Researcher: The target is vacuolar protein-sorting-associated protein 25 from Schizosaccharomyces pombe: MRVPSIYNFPPFFTRQLNDNTWHSQKAAWQMWILLWCRENRQTSITINPELLESSLLHNSTIHRTLPLSVFREIVEDMVKQNLAEWTEKRNPKDVFWVYWRSISEWGNMILKWLSDMGREGSICTFYELQEQYKEVDCLDEVLLHKVLELLMKKGNIELMKGSSGKYSGFKVLKA

The starting design is an 87-residue minibinder: MTLQEAMDKPYQALLQYPENSLVYKALAKYLVVIDALKDGEKVSKEKFEEVASELKKAYASASPEAKKVLKAAYDALKEVEKEALSN

In silico complex, binder last:
């Protein structure tokens, strides 16, 4: 993975007090978070002490680690910008989706794949979709459902419940 | 002055210059020293002298606005150096 030059600049890991400087620093961290998640094919992050050991927050070459409190400030701002979304509606909020690809973009990719594979009129399970279309296998069940729900609202699919009462597949109406 | 105060304005200014400019390079080297001290690392006299030289070099060809920032960074570096090397 190509690491941005700013990530190797030790002061980048120190929260700046001037508001204009902090705004720039925060934006650069957000771009790094999006890049890191995309390169690792991760659509969610769990905020916990183990994250401090990850290459997202810890640079072992320069011996610097971003504090979790500062990381939370950055993530809250990402959520306000719709670059991320908390998975929980109530506190504690520790897990968030990272939108290095938007829900709409994921939906468009799935629609194109369904069309290319000639799946109009057929039934597809979530398992089959992710097994046969590896580009979307990084989506967790909840996030995949959100993406497919968008497609249902657009009239492209009809979501279907499995024997457990959970949504587990869909009928392709119009691809 | 505090190490955080010594960092604030030079970091803000750094972001306004191209990475390949003398001003950027000098301010970046200054900020690396301040950050190292803030993290509890020791910085040699030679490193302080190197950074001071880079700040002076950038100052010679800098715009009036950049000169103000470079001079403030130089003065802060000298103050911080006295505290870091005193014992």
């Amino acid at each position: 993975m190509r690491v941005p030059s700013i990530y190797n600049f030790p002061p980048f890991f120190t929260r700046q007090l001037n508001d204009n400087t902090w705004h720039s620093q925060k934006a650069a961290w957000q771009m790094w978070i999006l890049l890191w998640c995309r390169e690792n094919r991760q659509t969610s992050i769990t905020i916990n002490p183990e994250l401090l050991e990850s290459s997202l927050l810890h640079n072992s070459t320069i011996h610097r680690t971003l504090p979790l409190s500062v990381f939370r400030e950055i993530v809250e701002d990402m959520v306000k910008q719709n670059l991320a979304e908390w998975t929980e509606k109530r506190n504690p909020k520790d897990v968030f989706w990272v939108y290095w690809r938007s829900i709409s973009e994921w939906g468009n990719m799935i629609l194109k794949w369904l069309s290319d594979m000639g799946r109009e009129g057929s039934i597809c399970t979530f398992y089959e979709l992710q097994e046969q279309y590896k580009e979307v296998d990084c989506l967790d069940e909840v996030l995949l459902h959100k993406v497919l729900e968008l497609l249902m609202k657009k009239g492209n699919i009809e979501l279907m419940k499995g024997s457990s009462g959970k949504y587990s597949g869909f009928k392709v109406l119009k691809a | 002055m505090t190490l955080q105060e010594a960092m604030d304005k030079p970091y803000q200014a750094l972001l306004q210059y191209p990475e390949n400019s003398l001003v950027y390079k000098a301010l970046a080297k200054y900020l690396v020293v301040i950050d190292a001290l803030k993290d509890g690392e020791k910085v040699s006299k030679e490193k302080f002298e190197e950074v001071a030289s880079e700040l002076k070099k950038a100052y010679a060809s800098a715009s009036p606005e950049a000169k103000k920032v470079l001079k403030a960074a130089y003065d802060a570096l000298k103050e911080v150096e006295k505290e870091a090397l005193s014992n």

Where do they meet?

Modeller: Binder helices 1 and 2 cover the target's nonpolar F9, P10 and P11, bordered by its polar Q16, N18, T21 and R64. All structures and effects on binding here are computed, not measured.

Researcher: Is the binder variant with E to T at position 19 and A to M at 28 worth pursuing?

Modeller: No, it is predicted to bind worse. Binder loop residue E19 grazes target S5, and A28, in helix 2, grazes target F9. The variant has no reliable pose to explain the loss. The starting design remains our reference.

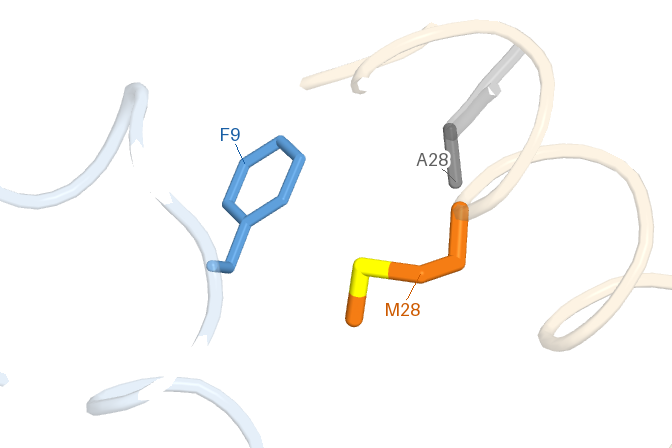
A to M at 28 with target F9; the old side chain is gray, the new orange and the target blue. Dashes in these pictures mark polar contacts in a single prediction; only those that persist from model to model count as bonds in the text.

Researcher: True or false: D to R at 8 with A to Y at 28 weakens binding.

Modeller: False; predicted binding improves slightly, making this the reference. In a shifted pose, binder R8, in helix 1, meets target N18. Binder Y28 rests against target S5 and F9 and hydrogen-bonds to the S5 backbone. Tyrosine plausibly reaches surface that alanine cannot, though either edit could help.

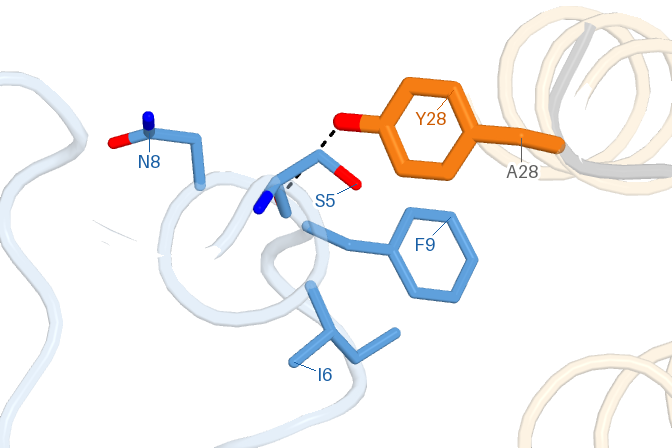
A to Y at 28 with target S5, I6, N8 and F9, the old binder overlaid on the new pose.

Researcher: Does Q to R at 12 with Y to E at 28 make a stronger binder?

Modeller: No, a far weaker one is predicted, with no dependable pose. Binder Q12 normally lies against target N20 and T21. Glutamate at 28 may be a poor partner for the ring of target F9.

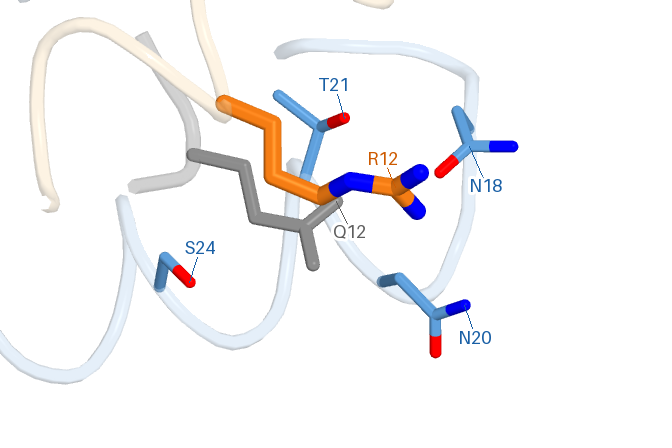
Q to R at 12 with target N18, N20, T21 and S24.

Researcher: Is L to H at 14 with L to S at 15 worth pursuing?

Modeller: Not for binding, which is predicted to be about unchanged, so the reference stays. In helix 1, serine gives up leucine's contacts with target I6, S24 and Q25. The pose shifts and binder H14 meets target F9, perhaps compensating.

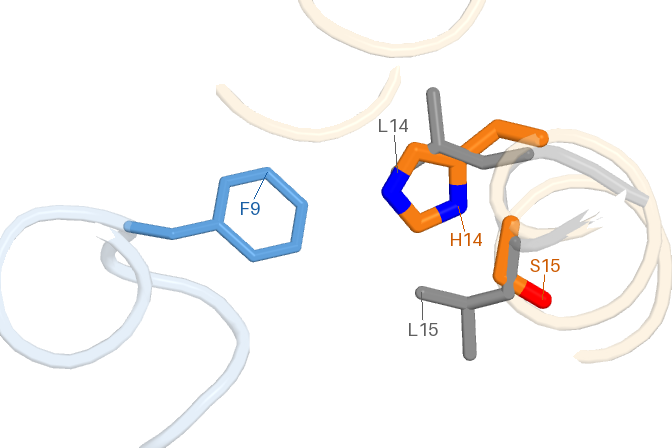
L to H at 14 and L to S at 15 with target F9, the old binder overlaid.

Researcher: True or false: Q to S at 12 with D to W at 35 weakens binding.

Modeller: False; modelled binding is similar, and neither edit is kept. Binder S12 hydrogen-bonds to target S24, while W35, in helix 2, adds target P10 to aspartate's F9 and P11 contacts. Binder Y11 and Y28 lose hydrogen bonds, possibly offsetting this.

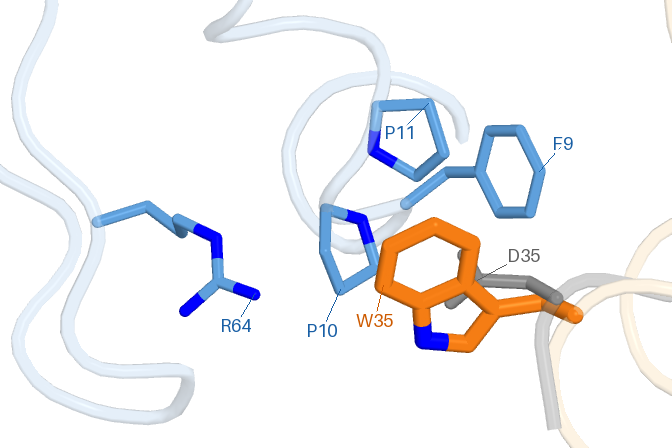
D to W at 35 with target F9, P10, P11 and R64.

Researcher: Does Y to R at 28 with P to E at 64 strengthen binding?

Modeller: No, predicted binding is far weaker and the placement uncertain. Binder P64, in helix 4, has no lasting target contact, so losing tyrosine's fit against target S5 and F9 seems the likelier cause.

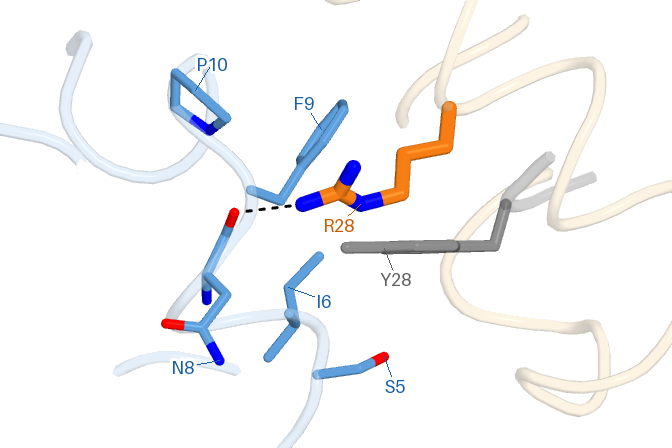
Y to R at 28 with target S5, I6, N8, F9 and P10.

Researcher: Is L to D at 15 with D to Q at 35 worth pursuing?

Modeller: No, it is expected to bind far worse, and no clear pose emerges. Burying aspartate where leucine meets nonpolar target I6 is probably costly, though the other edit also alters a contact with target F9 and P11.

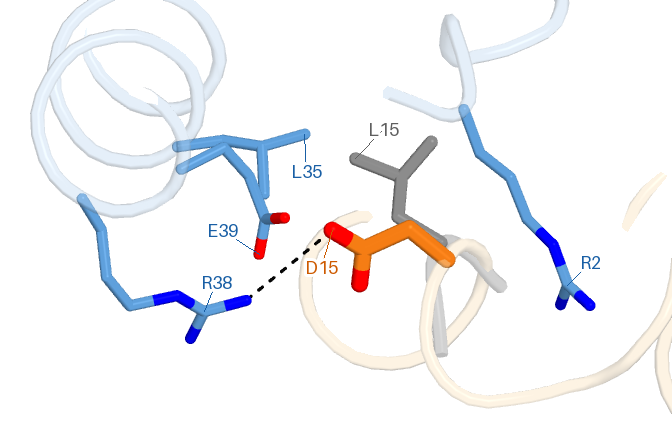
L to D at 15 with target R2, L35, R38 and E39, the old binder overlaid.

Researcher: True or false: M to L at 7 with Y to S at 11 weakens binding.

Modeller: True; predicted binding falls sharply, leaving no trustworthy pose. In helix 1, binder M7 covers target F9 and P11, while Y11 spans target F9, Q16 and T21 and hydrogen-bonds to Q25. Serine is presumably too short for that job.

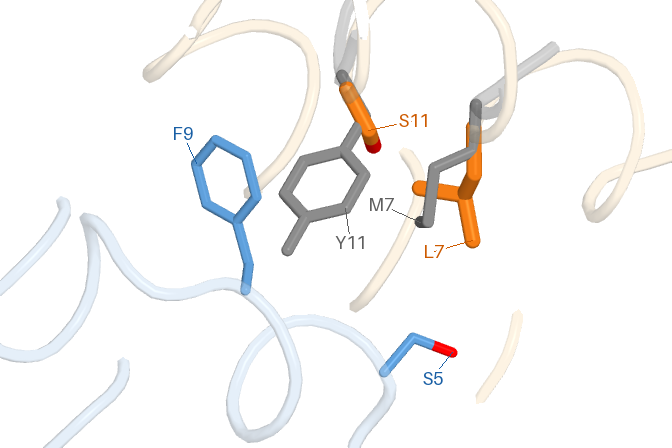
M to L at 7 and Y to S at 11 with target S5 and F9, the old binder overlaid.

Researcher: Does R to D at 8 with D to R at 39 make a stronger binder?

Modeller: Yes, it is predicted to be stronger and becomes the reference. Restored binder D8 keeps the target N18 contact and adds a backbone hydrogen bond to T21. Binder Y11 gains target P11, and binder L14 gains target F9. These gains may outweigh lost contacts with target S5. Binder R39, in helix 2, approaches the likewise positive target R64, which does not explain an improvement.

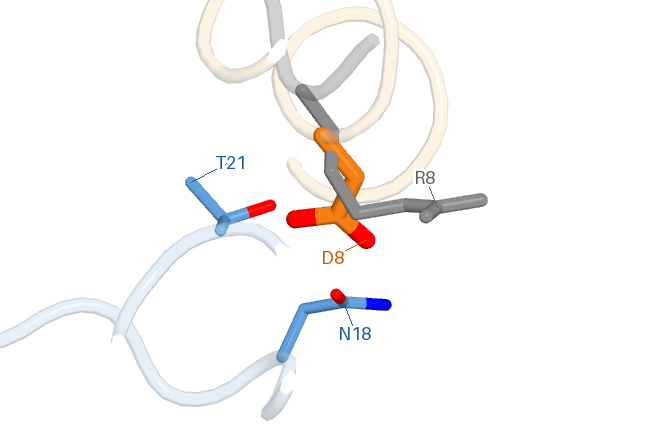
R to D at 8 with target N18 and T21.

Researcher: Is Q to E at 4 with Y to R at 28 worth pursuing?

Modeller: No, computed binding is worse. Position 4, in helix 1, goes from brushing target Q16 to resting on L17. Arginine preserves tyrosine's contacts with target F9 and the N8 backbone, but binder D8 and Y11 lose hydrogen bonds, which may contribute.

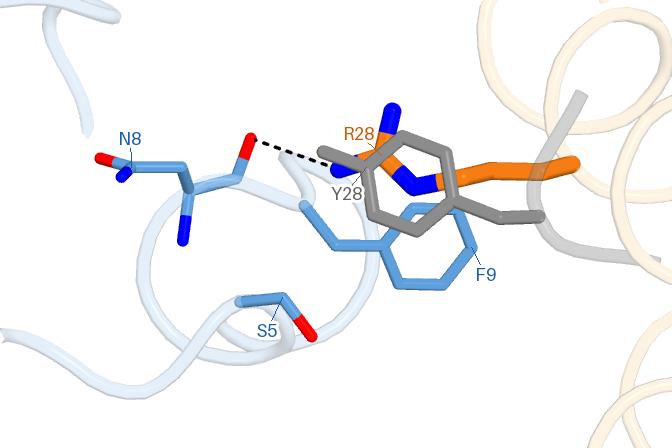
Y to R at 28 with target S5, N8 and F9.

Researcher: True or false: Y to M at 11 with Y to E at 28 weakens binding.

Modeller: True, by a large predicted margin, and the pose is unresolved. Both rings that meet target F9 are removed, and methionine lacks a hydroxyl for hydrogen bonding around target P11, F12 and Q25.

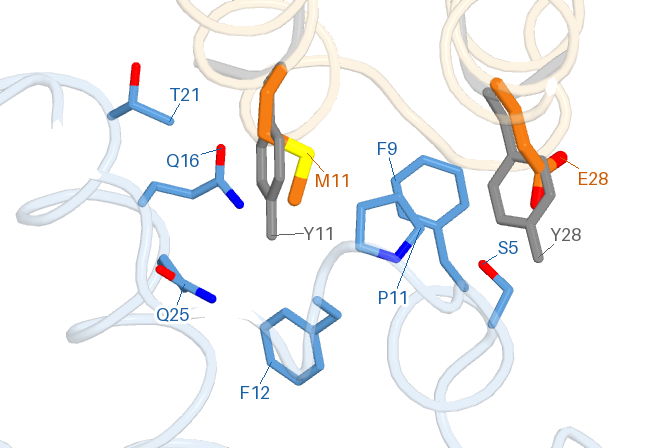
Y to M at 11 and Y to E at 28 with target residues including F9, P11, F12 and Q25.

Researcher: Does L to G at 31 with A to S at 72 strengthen binding?

Modeller: Yes, predicted binding is far stronger, and this becomes the reference. In helix 2, leucine presses on target F9, whereas glycine only skims F9 and P11. Position 72, in helix 4, makes no stable target contact either way. Removing bulk might ease crowding, but the contacts do not explain the gain.

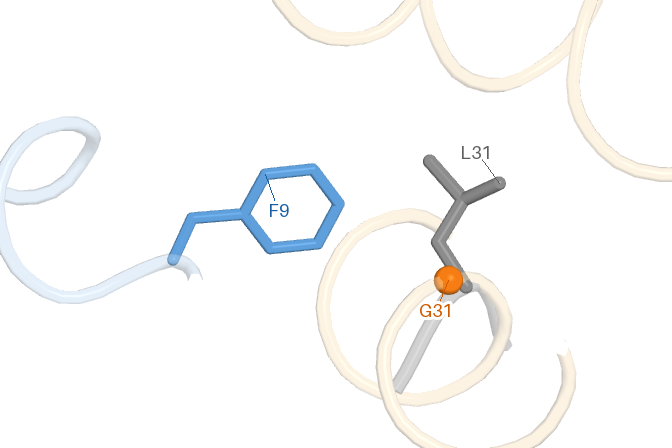
L to G at 31 with target F9.

Researcher: On this reference, is Q to E at 4 with Y to R at 28 worth pursuing?

Modeller: No, it is predicted to bind far worse. Position 4 trades a hydrogen bond to target Q16 for contact with L17. Arginine again reaches target N8 and F9, but its flexible, charged chain may substitute poorly for a ring.

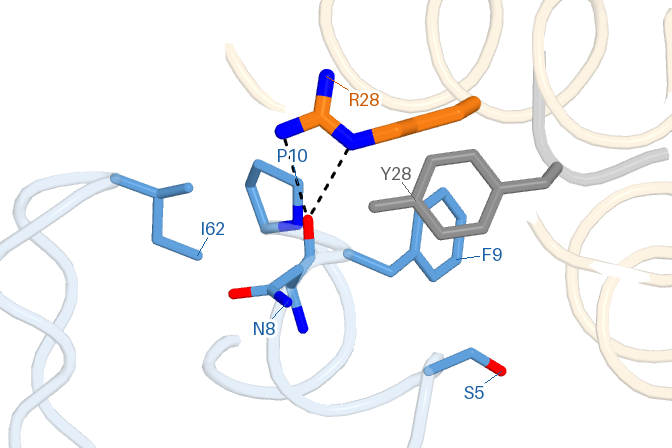
Y to R at 28 with target S5, N8, F9, P10 and I62.

Researcher: True or false: Y to D at 11 with Y to L at 28 weakens binding.

Modeller: True; modelled binding is much poorer, without a credible pose. Aspartate would put charge beside target F9 and P11, and leucine's side chain cannot hydrogen-bond to the target N8 backbone.

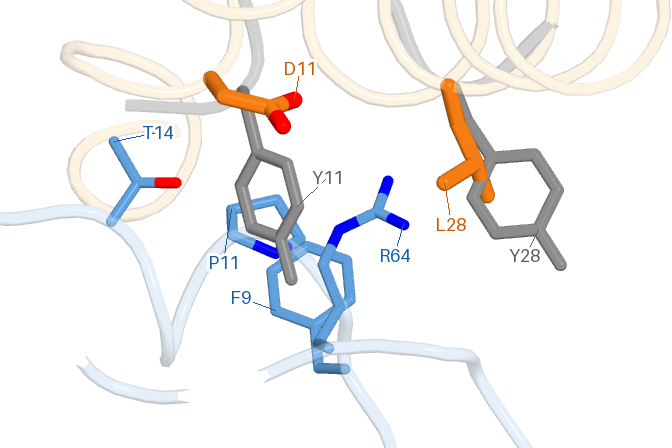
Y to D at 11 and Y to L at 28 with target F9, P11, T14 and R64, the old binder overlaid.

Researcher: Does Y to V at 11 with Y to I at 24 make a stronger binder?

Modeller: No, it is predicted to be far weaker and cannot be placed reliably. Binder Y24, in helix 2, hydrogen-bonds to target S5 and the I6 backbone. Both replacements are smaller and nonpolar, suggesting that hydrophobicity alone is insufficient.

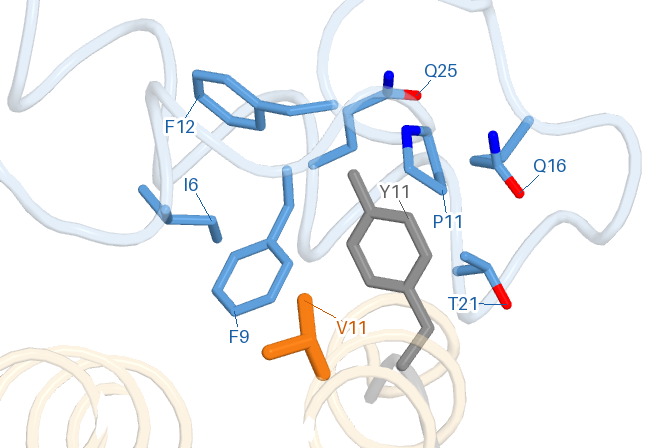
Y to V at 11 with target residues including F9, P11, Q16, T21 and Q25.

Researcher: Is L to A at 15 with E to S at 65 worth pursuing?

Modeller: No, expected binding is far worse. Alanine loses leucine's hold on target I6 and S24. That is the likelier cause, since position 65, in helix 4, has no persistent target contact before or after.

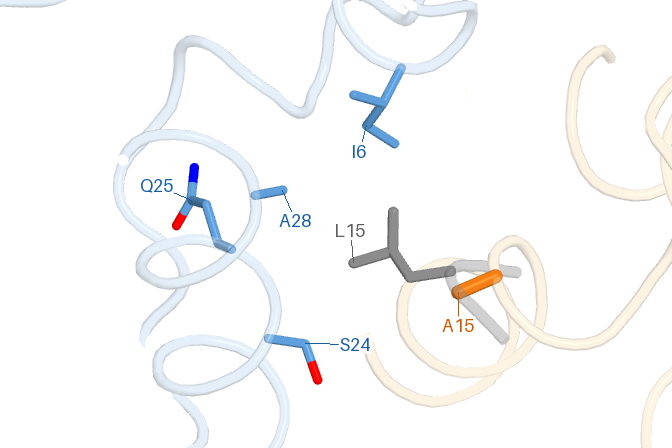
L to A at 15 with target I6, S24, Q25 and A28.

Researcher: True or false: L to T at 15 with D to I at 35 weakens binding.

Modeller: True; the predicted loss is large, with no settled pose. Shorter, more polar threonine may cover target I6 poorly, though replacing binder D35 beside target P11 could also matter.

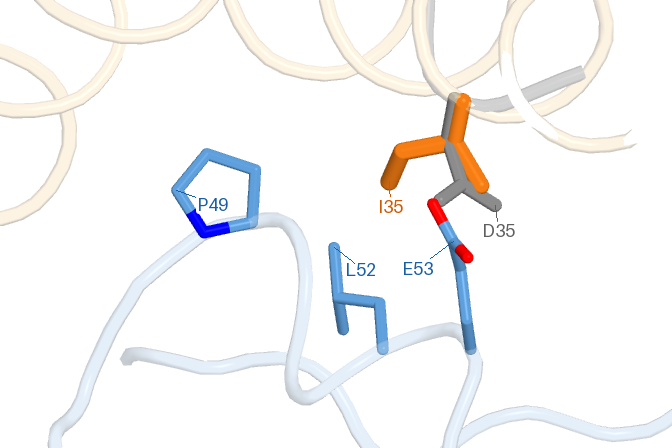
D to I at 35 with target P49, L52 and E53, the old binder overlaid.

Researcher: Which design is best overall?

Modeller: The current reference: MTLQEAMDKPYQALLQYPENSLVYKALYKYGVVIDALKRGEKVSKEKFEEVASELKKAYASASPEAKKVLKSAYDALKEVEKEALSN

It carries A to Y at 28, L to G at 31, D to R at 39 and A to S at 72. Its interface is confidently modelled, and its predicted binding is far better than the starting design's.

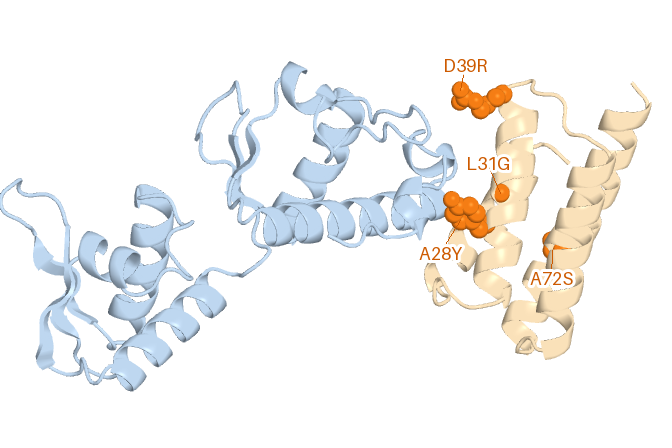
The final complex, with the target pale blue, the binder pale orange and side chains differing from the start as orange spheres.

Researcher: What does this target want from a binder?

Modeller: The predictions favor surrounding target F9 and P11 with binder Y11 and Y28, supported by M7, L14, V32 and D35. They favor leucine at 15 against target I6, although serine is tolerated alongside histidine at 14. Binder Q4, D8, Q12, E19 and Y24 supply hydrogen bonds around the edge, and E19 forms a salt bridge with target R2.

Tiny G31 is favored together with S72, and R39 together with D8, so none of these binder residues earns credit alone. The predictions argue against replacing the tyrosines at 11 and 28 or, usually, shortening L15, though that evidence also comes from paired edits.